The target is a response regulatory domain-containing protein from Flavobacterium.

Target sequence: MGAKHHIIVYDTTKGFSSFVKKHFGKTYPIATCTSKKKFSAAQFKSYTICFFIVNDISDLLNLVRLNTLEIPVVVGAASQILDSKIDYVKNERMFALDFSQSKEALLLQLQHYLQVLP

Starting nanobody, numbered sequentially along the chain: QVQLVESGGGLVQAGGSLRLSCAVSGRTLSILFVGWFRQAPGKEREFVAGITWSRGKTYVADSAKGRFTISRDNAKNSVYLQMDSLKPEDTALYYCAAAPHLRLATVDRPSQYDYWGQGTQVTVSS

Predicted starting complex, target first:
Amino acid sequence: MGAKHHIIVYDTTKGFSSFVKKHFGKTYPIATCTSKKKFSAAQFKSYTICFFIVNDISDLLNLVRLNTLEIPVVVGAASQILDSKIDYVKNERMFALDFSQSKEALLLQLQHYLQVLP
Amino acid sequence: QVQLVESGGGLVQAGGSLRLSCAVSGRTLSILFVGWFRQAPGKEREFVAGITWSRGKTYVADSAKGRFTISRDNAKNSVYLQMDSLKPEDTALYYCAAAPHLRLATVDRPSQYDYWGQGTQVTVSS
Repeated sequence: MGAKHHIIVYDTTKGFSSFVKKHFGKTYPIATCTSKKKFSAAQFKSYTICFFIVNDISDLLNLVRLNTLEIPVVVGAASQILDSKIDYVKNERMFALDFSQSKEALLLQLQHYLQVLP
Repeated sequence: QVQLVESGGGLVQAGGSLRLSCAVSGRTLSILFVGWFRQAPGKEREFVAGITWSRGKTYVADSAKGRFTISRDNAKNSVYLQMDSLKPEDTALYYCAAAPHLRLATVDRPSQYDYWGQGTQVTVSS
């Protein structure tokens, strides 16, 4: 049996990408996008779920470029200011990730999304 | 398992104030969002206000803006709804609800919330 999800992680600081690979890499195929220069919205279409971290304003622009995706996009922000800006660009496929929580709480959130999203 | 217990309801004159509390217990690390809903007799349950558990970002329904304030105290695992300038139309059973996930477009839908309290009655007399 193949895995339920094929995960793509957008995170230009790489720490969250490493965290996801550590905890979920044995269960799910995981790809990462850690470079703004190599960003392509088309790359994301072949996955089943996207975990997207906004670390600065240019990441918000890339989030908007994903507005035509048909997969769930779970979005976290590195700061409260950036989190507030997500509301201006949100769409029906976007879900909140509380990136300010402990690593234990973050793991539980990610596990939950992987279980409940199609 | 997450349990929610509301308190602070009661009878109040129009123009008065009440402060509702929602005590959250159990596996609180899994909770992302807490919301207050209300249901008047013969009406559907409607969203009043919500708050993100850790970051404290608030969402307030148009009917409550300027009158109701939501806050949290994570040291006490509690969420509060301060209700000022109460009107008879605010009379309802008020529910606290919690969600381990949050679809950003639909924070106001009851179906998004996994855990519910039993409710606390607010009655506003004219």

Nothing here was tested at the bench: the structures and all effects on binding are computed predictions.

## Mutant 1: Leu32Ile

Leu32Ile, in the binder's CDR1, is expected to enhance affinity. Isoleucine keeps leucine's packing against target Ala96 and Asp98 and adds target Gln109, while binder Ser54 switches its side-chain hydrogen bond from target Ser100 to Asp98. Branching closer to the backbone may suit this spot better. This mutant becomes the current lead.

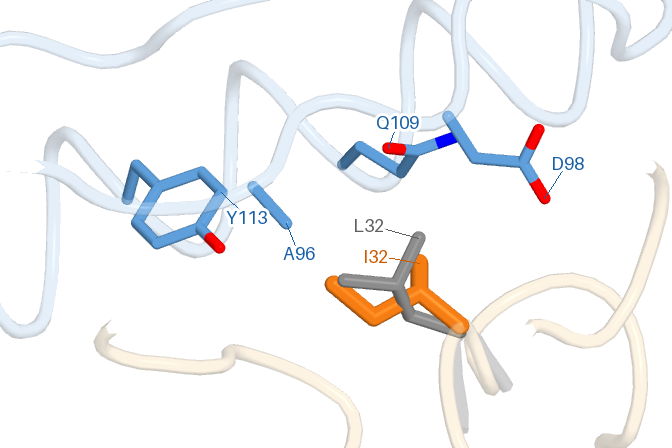
Leu32Ile beside target Ala96, Asp98, Gln109 and Tyr113, with the old side chain gray, the new one orange and target residues blue. Here and below, any dashes link polar atoms that lie close in one sampled model; the discussion ignores those that don't recur across predictions.

## Mutant 2: Leu102Thr

Leu102Thr, in CDR3, underperforms badly in silico and is discarded. Leucine packs against target Ala96 and makes backbone hydrogen bonds to target Ala96 and Tyr113. The mutant cannot be placed reliably on the target, so its contacts are unknown, but a small polar side chain may be a poor substitute for a hydrophobic one here.

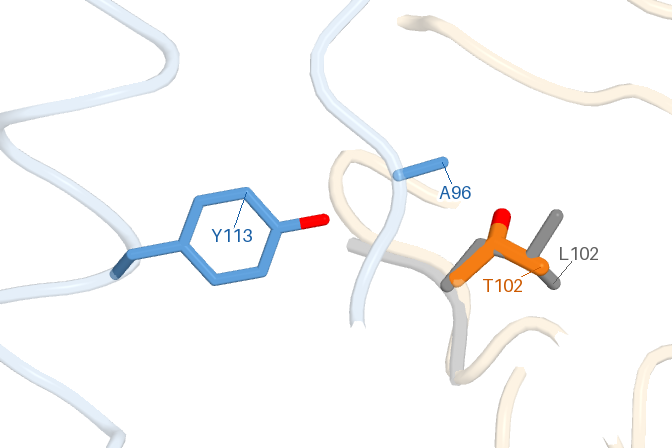
Leu102Thr with target Ala96 and Tyr113.

## Mutant 3: Pro100Arg

Pro100Arg, also in CDR3, leaves predicted affinity about the same. Arginine rests against target His112 as proline does, and its charge finds no partner. Binder Ser54 regains its hydrogen bond to target Ser100, to no evident benefit. The current lead keeps proline.

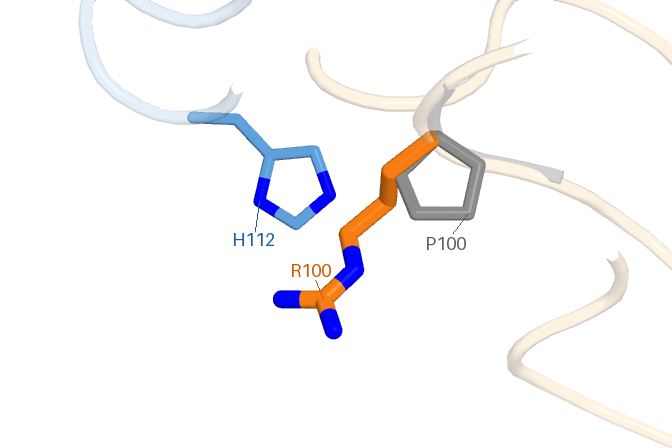
Pro100Arg next to target His112.

## Mutant 4: His101Thr and Leu102Ile

Together, His101Thr and Leu102Ile outperform the current lead in silico. Threonine gives up histidine's hydrogen bond to target His112 but still packs against that residue and Tyr113 on the same helix. Isoleucine retains both backbone hydrogen bonds, though it no longer packs on target Ala96.

These losses do not explain a gain. Perhaps the two β-branched residues, which favor an extended backbone, help CDR3 lie along the target's strand. Neither can be credited alone, and both join Ile32 in the current lead.

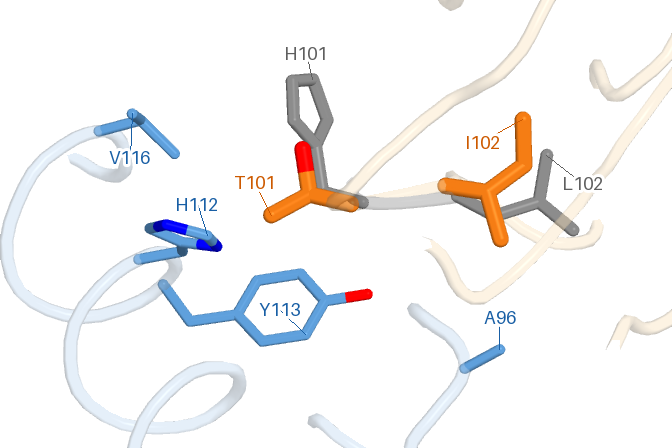
His101Thr and Leu102Ile among target Ala96, His112, Tyr113 and Val116.

## Mutant 5: Ile102Lys

Ile102Lys is expected to reduce affinity sharply. Lysine preserves the backbone bonds and even packs on target Ala96, but its neighbors shift. Binder Thr101 leaves target His112, and binder Leu104 trades its packing and hydrogen bond with target Lys90 for contacts with target Val75 and Ile86. Taken with the threonine result, this suggests that position 102 needs a nonpolar side chain. Isoleucine stays.

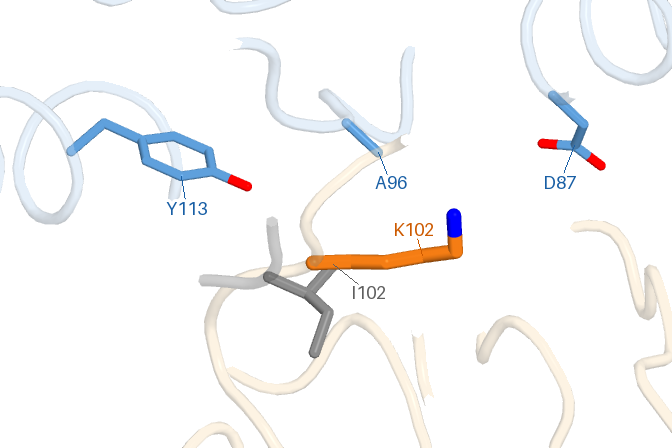
Ile102Lys with target Asp87, Ala96 and Tyr113.

## Mutant 6: Ser54Arg

In CDR2, Ser54Arg underperforms in silico and is not kept. Serine hydrogen-bonds to target Asp98 through both backbone and side chain, whereas arginine retains only the backbone bond. No salt bridge forms, possibly because arginine is too long to turn its charge toward so close a partner.

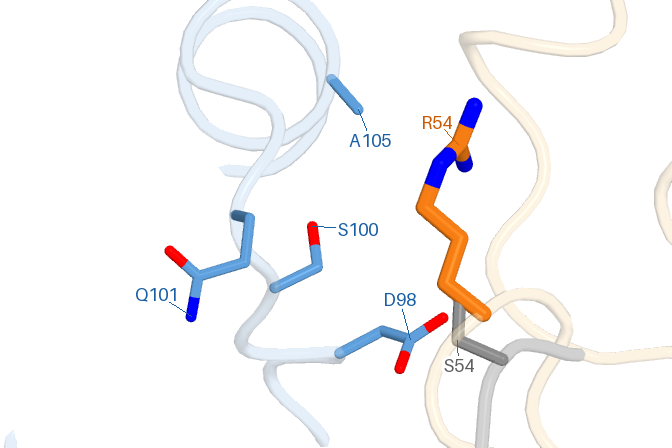
Ser54Arg near target Asp98, Ser100, Gln101 and Ala105.

## Mutant 7: Thr101Arg and Arg103Lys

A large drop in predicted affinity follows Thr101Arg with Arg103Lys. Arg101 still packs against target His112 and Tyr113. Lys103 keeps target Phe95 but loses arginine's packing on target Glu92 and the hydrogen bond to that residue's backbone. Lysine conserves the charge without the broad guanidinium group, which may be what matters, although the new bulk and charge at 101 could also be responsible. Both are dropped.

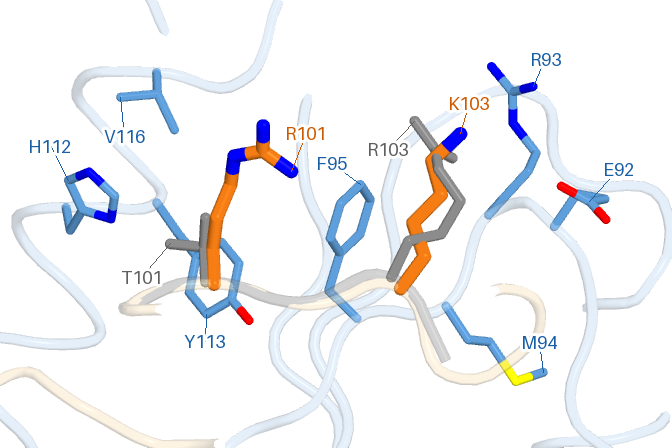
Thr101Arg and Arg103Lys with target Glu92 to Phe95, His112, Tyr113 and Val116.

## Mutant 8: Leu29Tyr and Thr106Tyr

The pair Leu29Tyr and Thr106Tyr is expected to reduce affinity. In CDR1, position 29 moves its packing from target Glu104 to Leu108. In CDR3, Tyr106 packs against and hydrogen-bonds to target Glu92, which threonine only grazes. The added bond does not translate into a better design, and the contacts do not reveal which ring is costly. The current lead stands.

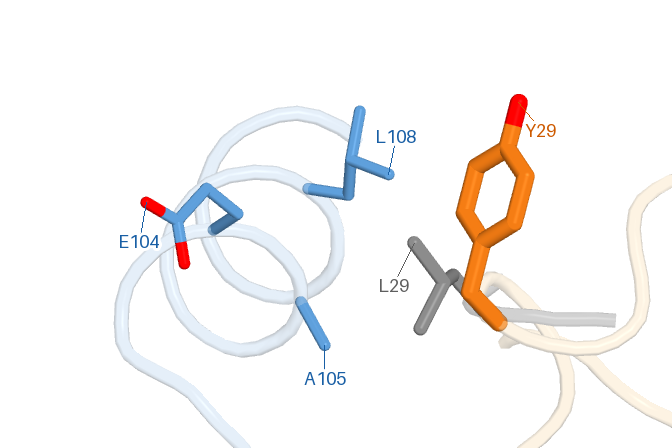
Leu29Tyr beside target Glu104, Ala105 and Leu108.

## Mutant 9: Arg55Leu and Ile102Leu

Combining Arg55Leu with Ile102Leu underperforms by a wide margin in silico. Arg55, in CDR2, forms a salt bridge with target Asp83 and hydrogen-bonds to the backbone of target Ala77 and Ser79. Leucine can do neither, keeping only a backbone bond to target Gln80 and packing on target Asp83 and Ser100. Leu102 recovers its packing on target Ala96. Since earlier leads carried Leu102, the lost arginine is the likelier cause, though it is not isolated here. Neither substitution is kept.

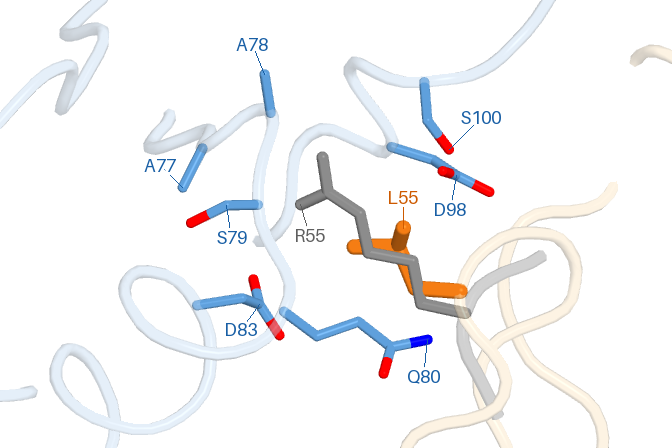
Arg55Leu among target Ala77 to Gln80, Asp83, Asp98 and Ser100.

## Mutant 10: Arg103Tyr

Arg103Tyr is expected to reduce affinity greatly. The ring packs against target Glu92, Arg93 and Phe95, but the hydrogen bond to the Glu92 backbone disappears, and binder Tyr59 loses its packing on target Asp87. Aromatic packing apparently cannot replace arginine's hydrogen bond and positive charge beside this acidic loop residue. Arg103 remains.

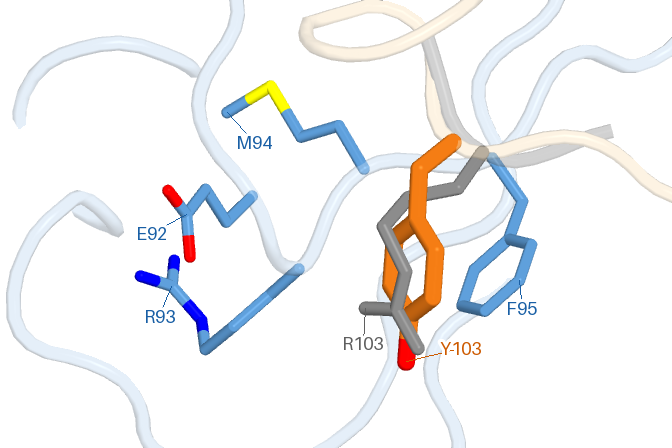
Arg103Tyr against target Glu92, Arg93, Met94 and Phe95.

## Mutant 11: Leu29Ile and Ser54Asn

Leu29Ile with Ser54Asn roughly ties the current lead in silico. Ile29 extends its packing from target Glu104 to Ala105 and Leu108. Asn54 exchanges serine's bonds to target Asp98 for bonds to target Ser100 and packing on target Gln101, while binder Ile32 loses touch with Asp98. The substitutions may each be neutral or may offset one another, and neither is carried forward.

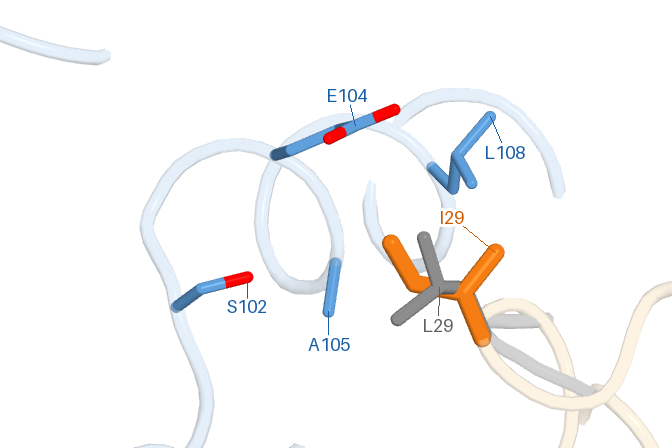
Leu29Ile near target Ser102, Glu104, Ala105 and Leu108.

## Mutant 12: Pro100His and Thr101Tyr

With Pro100His and Thr101Tyr, predicted affinity falls steeply. His100 packs on target His112 just as proline does. Tyr101 keeps target Tyr113 but leaves His112 for target Phe95 and Val116. A large ring may sit poorly against this helix, though a cost from histidine cannot be excluded. The pair is set aside.

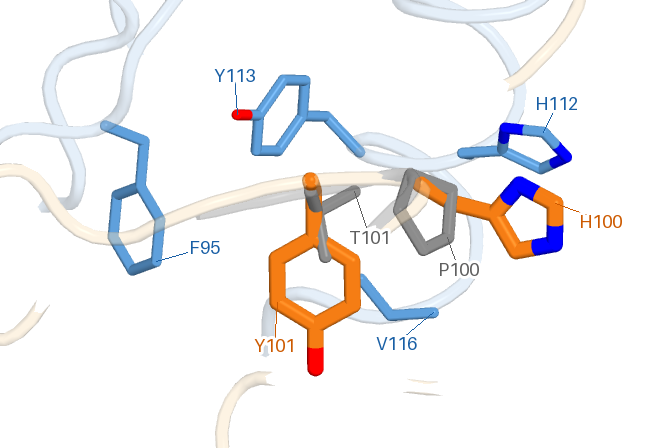
Pro100His and Thr101Tyr with target Phe95, His112, Tyr113 and Val116.

## Mutant 13: Pro100Arg and Thr101Val

Pro100Arg plus Thr101Val performs on a par with the current lead in silico. Arg100 again leans on target His112. Valine, nearly the same shape as threonine, keeps target His112 and Tyr113 and adds Val116. Because Pro100Arg alone was neutral on an earlier lead, compact shape probably matters more at 101 than the hydroxyl. The current lead is unchanged.

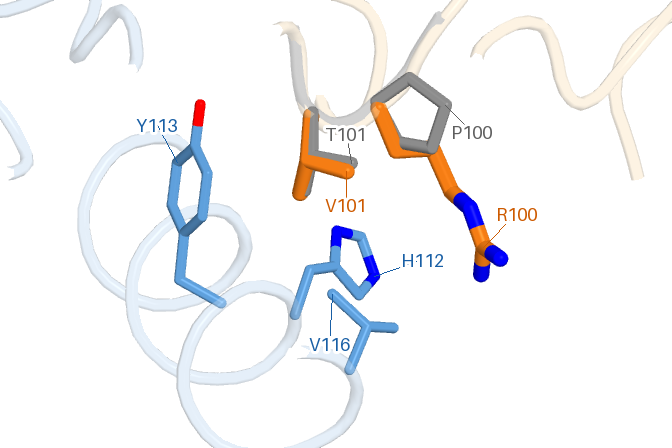
Pro100Arg and Thr101Val beside target His112, Tyr113 and Val116.

## Mutant 14: Ile32Leu

The reversion Ile32Leu is expected to reduce affinity. Leucine now touches the same target residues as isoleucine, Ala96, Asp98 and Gln109, so reaching Gln109 does not by itself account for isoleucine's advantage. Binder Ser54 does lose its side-chain bond to target Asp98, the reverse of what happened in the first mutant. Isoleucine may help position that CDR2 neighbor, and it is retained.

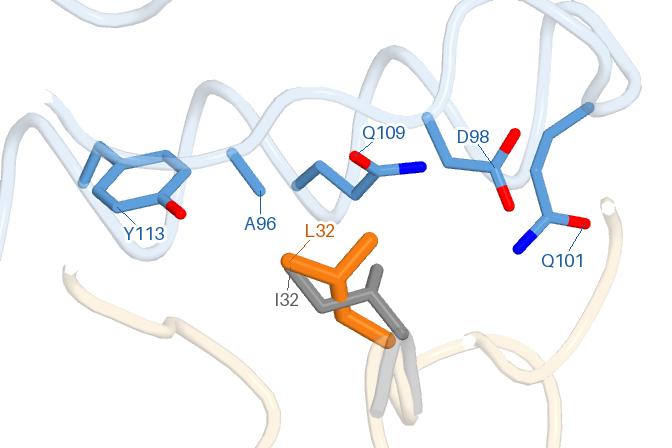
Ile32Leu with target Ala96, Asp98, Gln101, Gln109 and Tyr113.

## Mutant 15: Ile32Thr and Arg103Gly

Ile32Thr paired with Arg103Gly underperforms severely in silico. The smaller threonine only brushes target Ala96, Asp98 and Gln109. Glycine loses the hydrogen bond to target Glu92 and hardly reaches target Met94 and Phe95. A new salt bridge from binder Arg109 to target Glu92 fails to compensate. Either loss of side-chain bulk could contribute, and both substitutions are discarded.

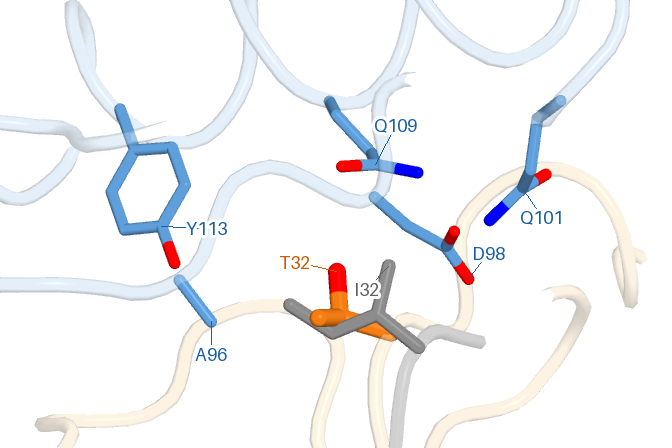
Ile32Thr near target Ala96, Asp98, Gln101, Gln109 and Tyr113.

## Mutant 16: Arg55Pro

Arg55Pro is expected to reduce affinity drastically and is not adopted. Proline contacts only target Gln80, losing the salt bridge to target Asp83 and the bonds to target Ala77 and Ser79. Binder Ser54 also loses its side-chain bond to target Asp98. Proline may distort the loop, but leucine here lost the same arginine bonds, which points to their importance.

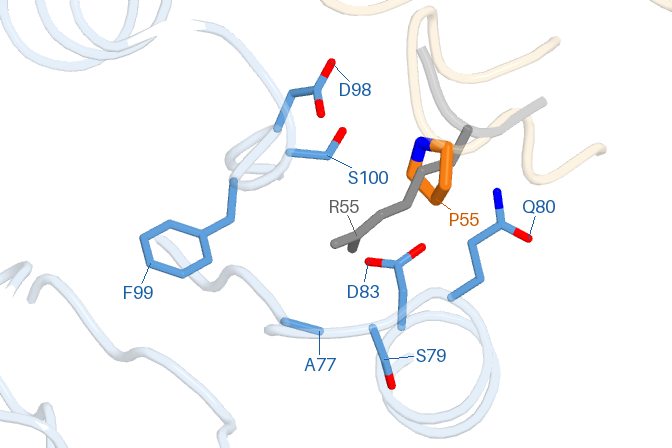
Arg55Pro among target Ala77, Ser79, Gln80, Asp83 and Asp98 to Ser100.

## The final design

The best design overall is mutant 4, carrying Leu32Ile, His101Thr and Leu102Ile. It far outperforms the starting nanobody in silico, and its interface is modelled with confidence.

Final sequence: QVQLVESGGGLVQAGGSLRLSCAVSGRTLSIIFVGWFRQAPGKEREFVAGITWSRGKTYVADSAKGRFTISRDNAKNSVYLQMDSLKPEDTALYYCAAAPTIRLATVDRPSQYDYWGQGTQVTVSS

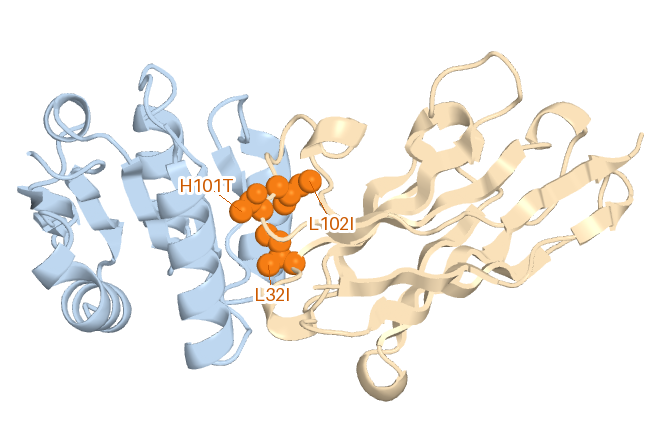
The final complex, with the target pale blue, the binder pale orange and side chains that differ from the start as orange spheres.

## What this target wants from a binder

The predictions favor a CDR3 that pairs with the target's strand, through backbone hydrogen bonds from binder Ile102 to target Ala96 and from binder Leu104 to target Met94. Two binder arginines appear to anchor the interface: Arg55 at target Asp83 and the nearby backbone, and Arg103 at target Glu92 and Phe95. Binder Lys57 and Tyr59 engage target Asp87, but like Leu104 they were never varied.

Elsewhere on the binder, the predictions favor isoleucine at 32, a nonpolar side chain such as isoleucine at 102, compact threonine or valine at 101, and a short hydrogen-bonding residue at 54. Position 100 accepts proline or arginine.

They argue against replacing either anchoring arginine, putting threonine or lysine at 102, or putting arginine at 54. On weaker evidence from paired substitutions, they also disfavor large side chains at 101 and tyrosines at 29 and 106 together.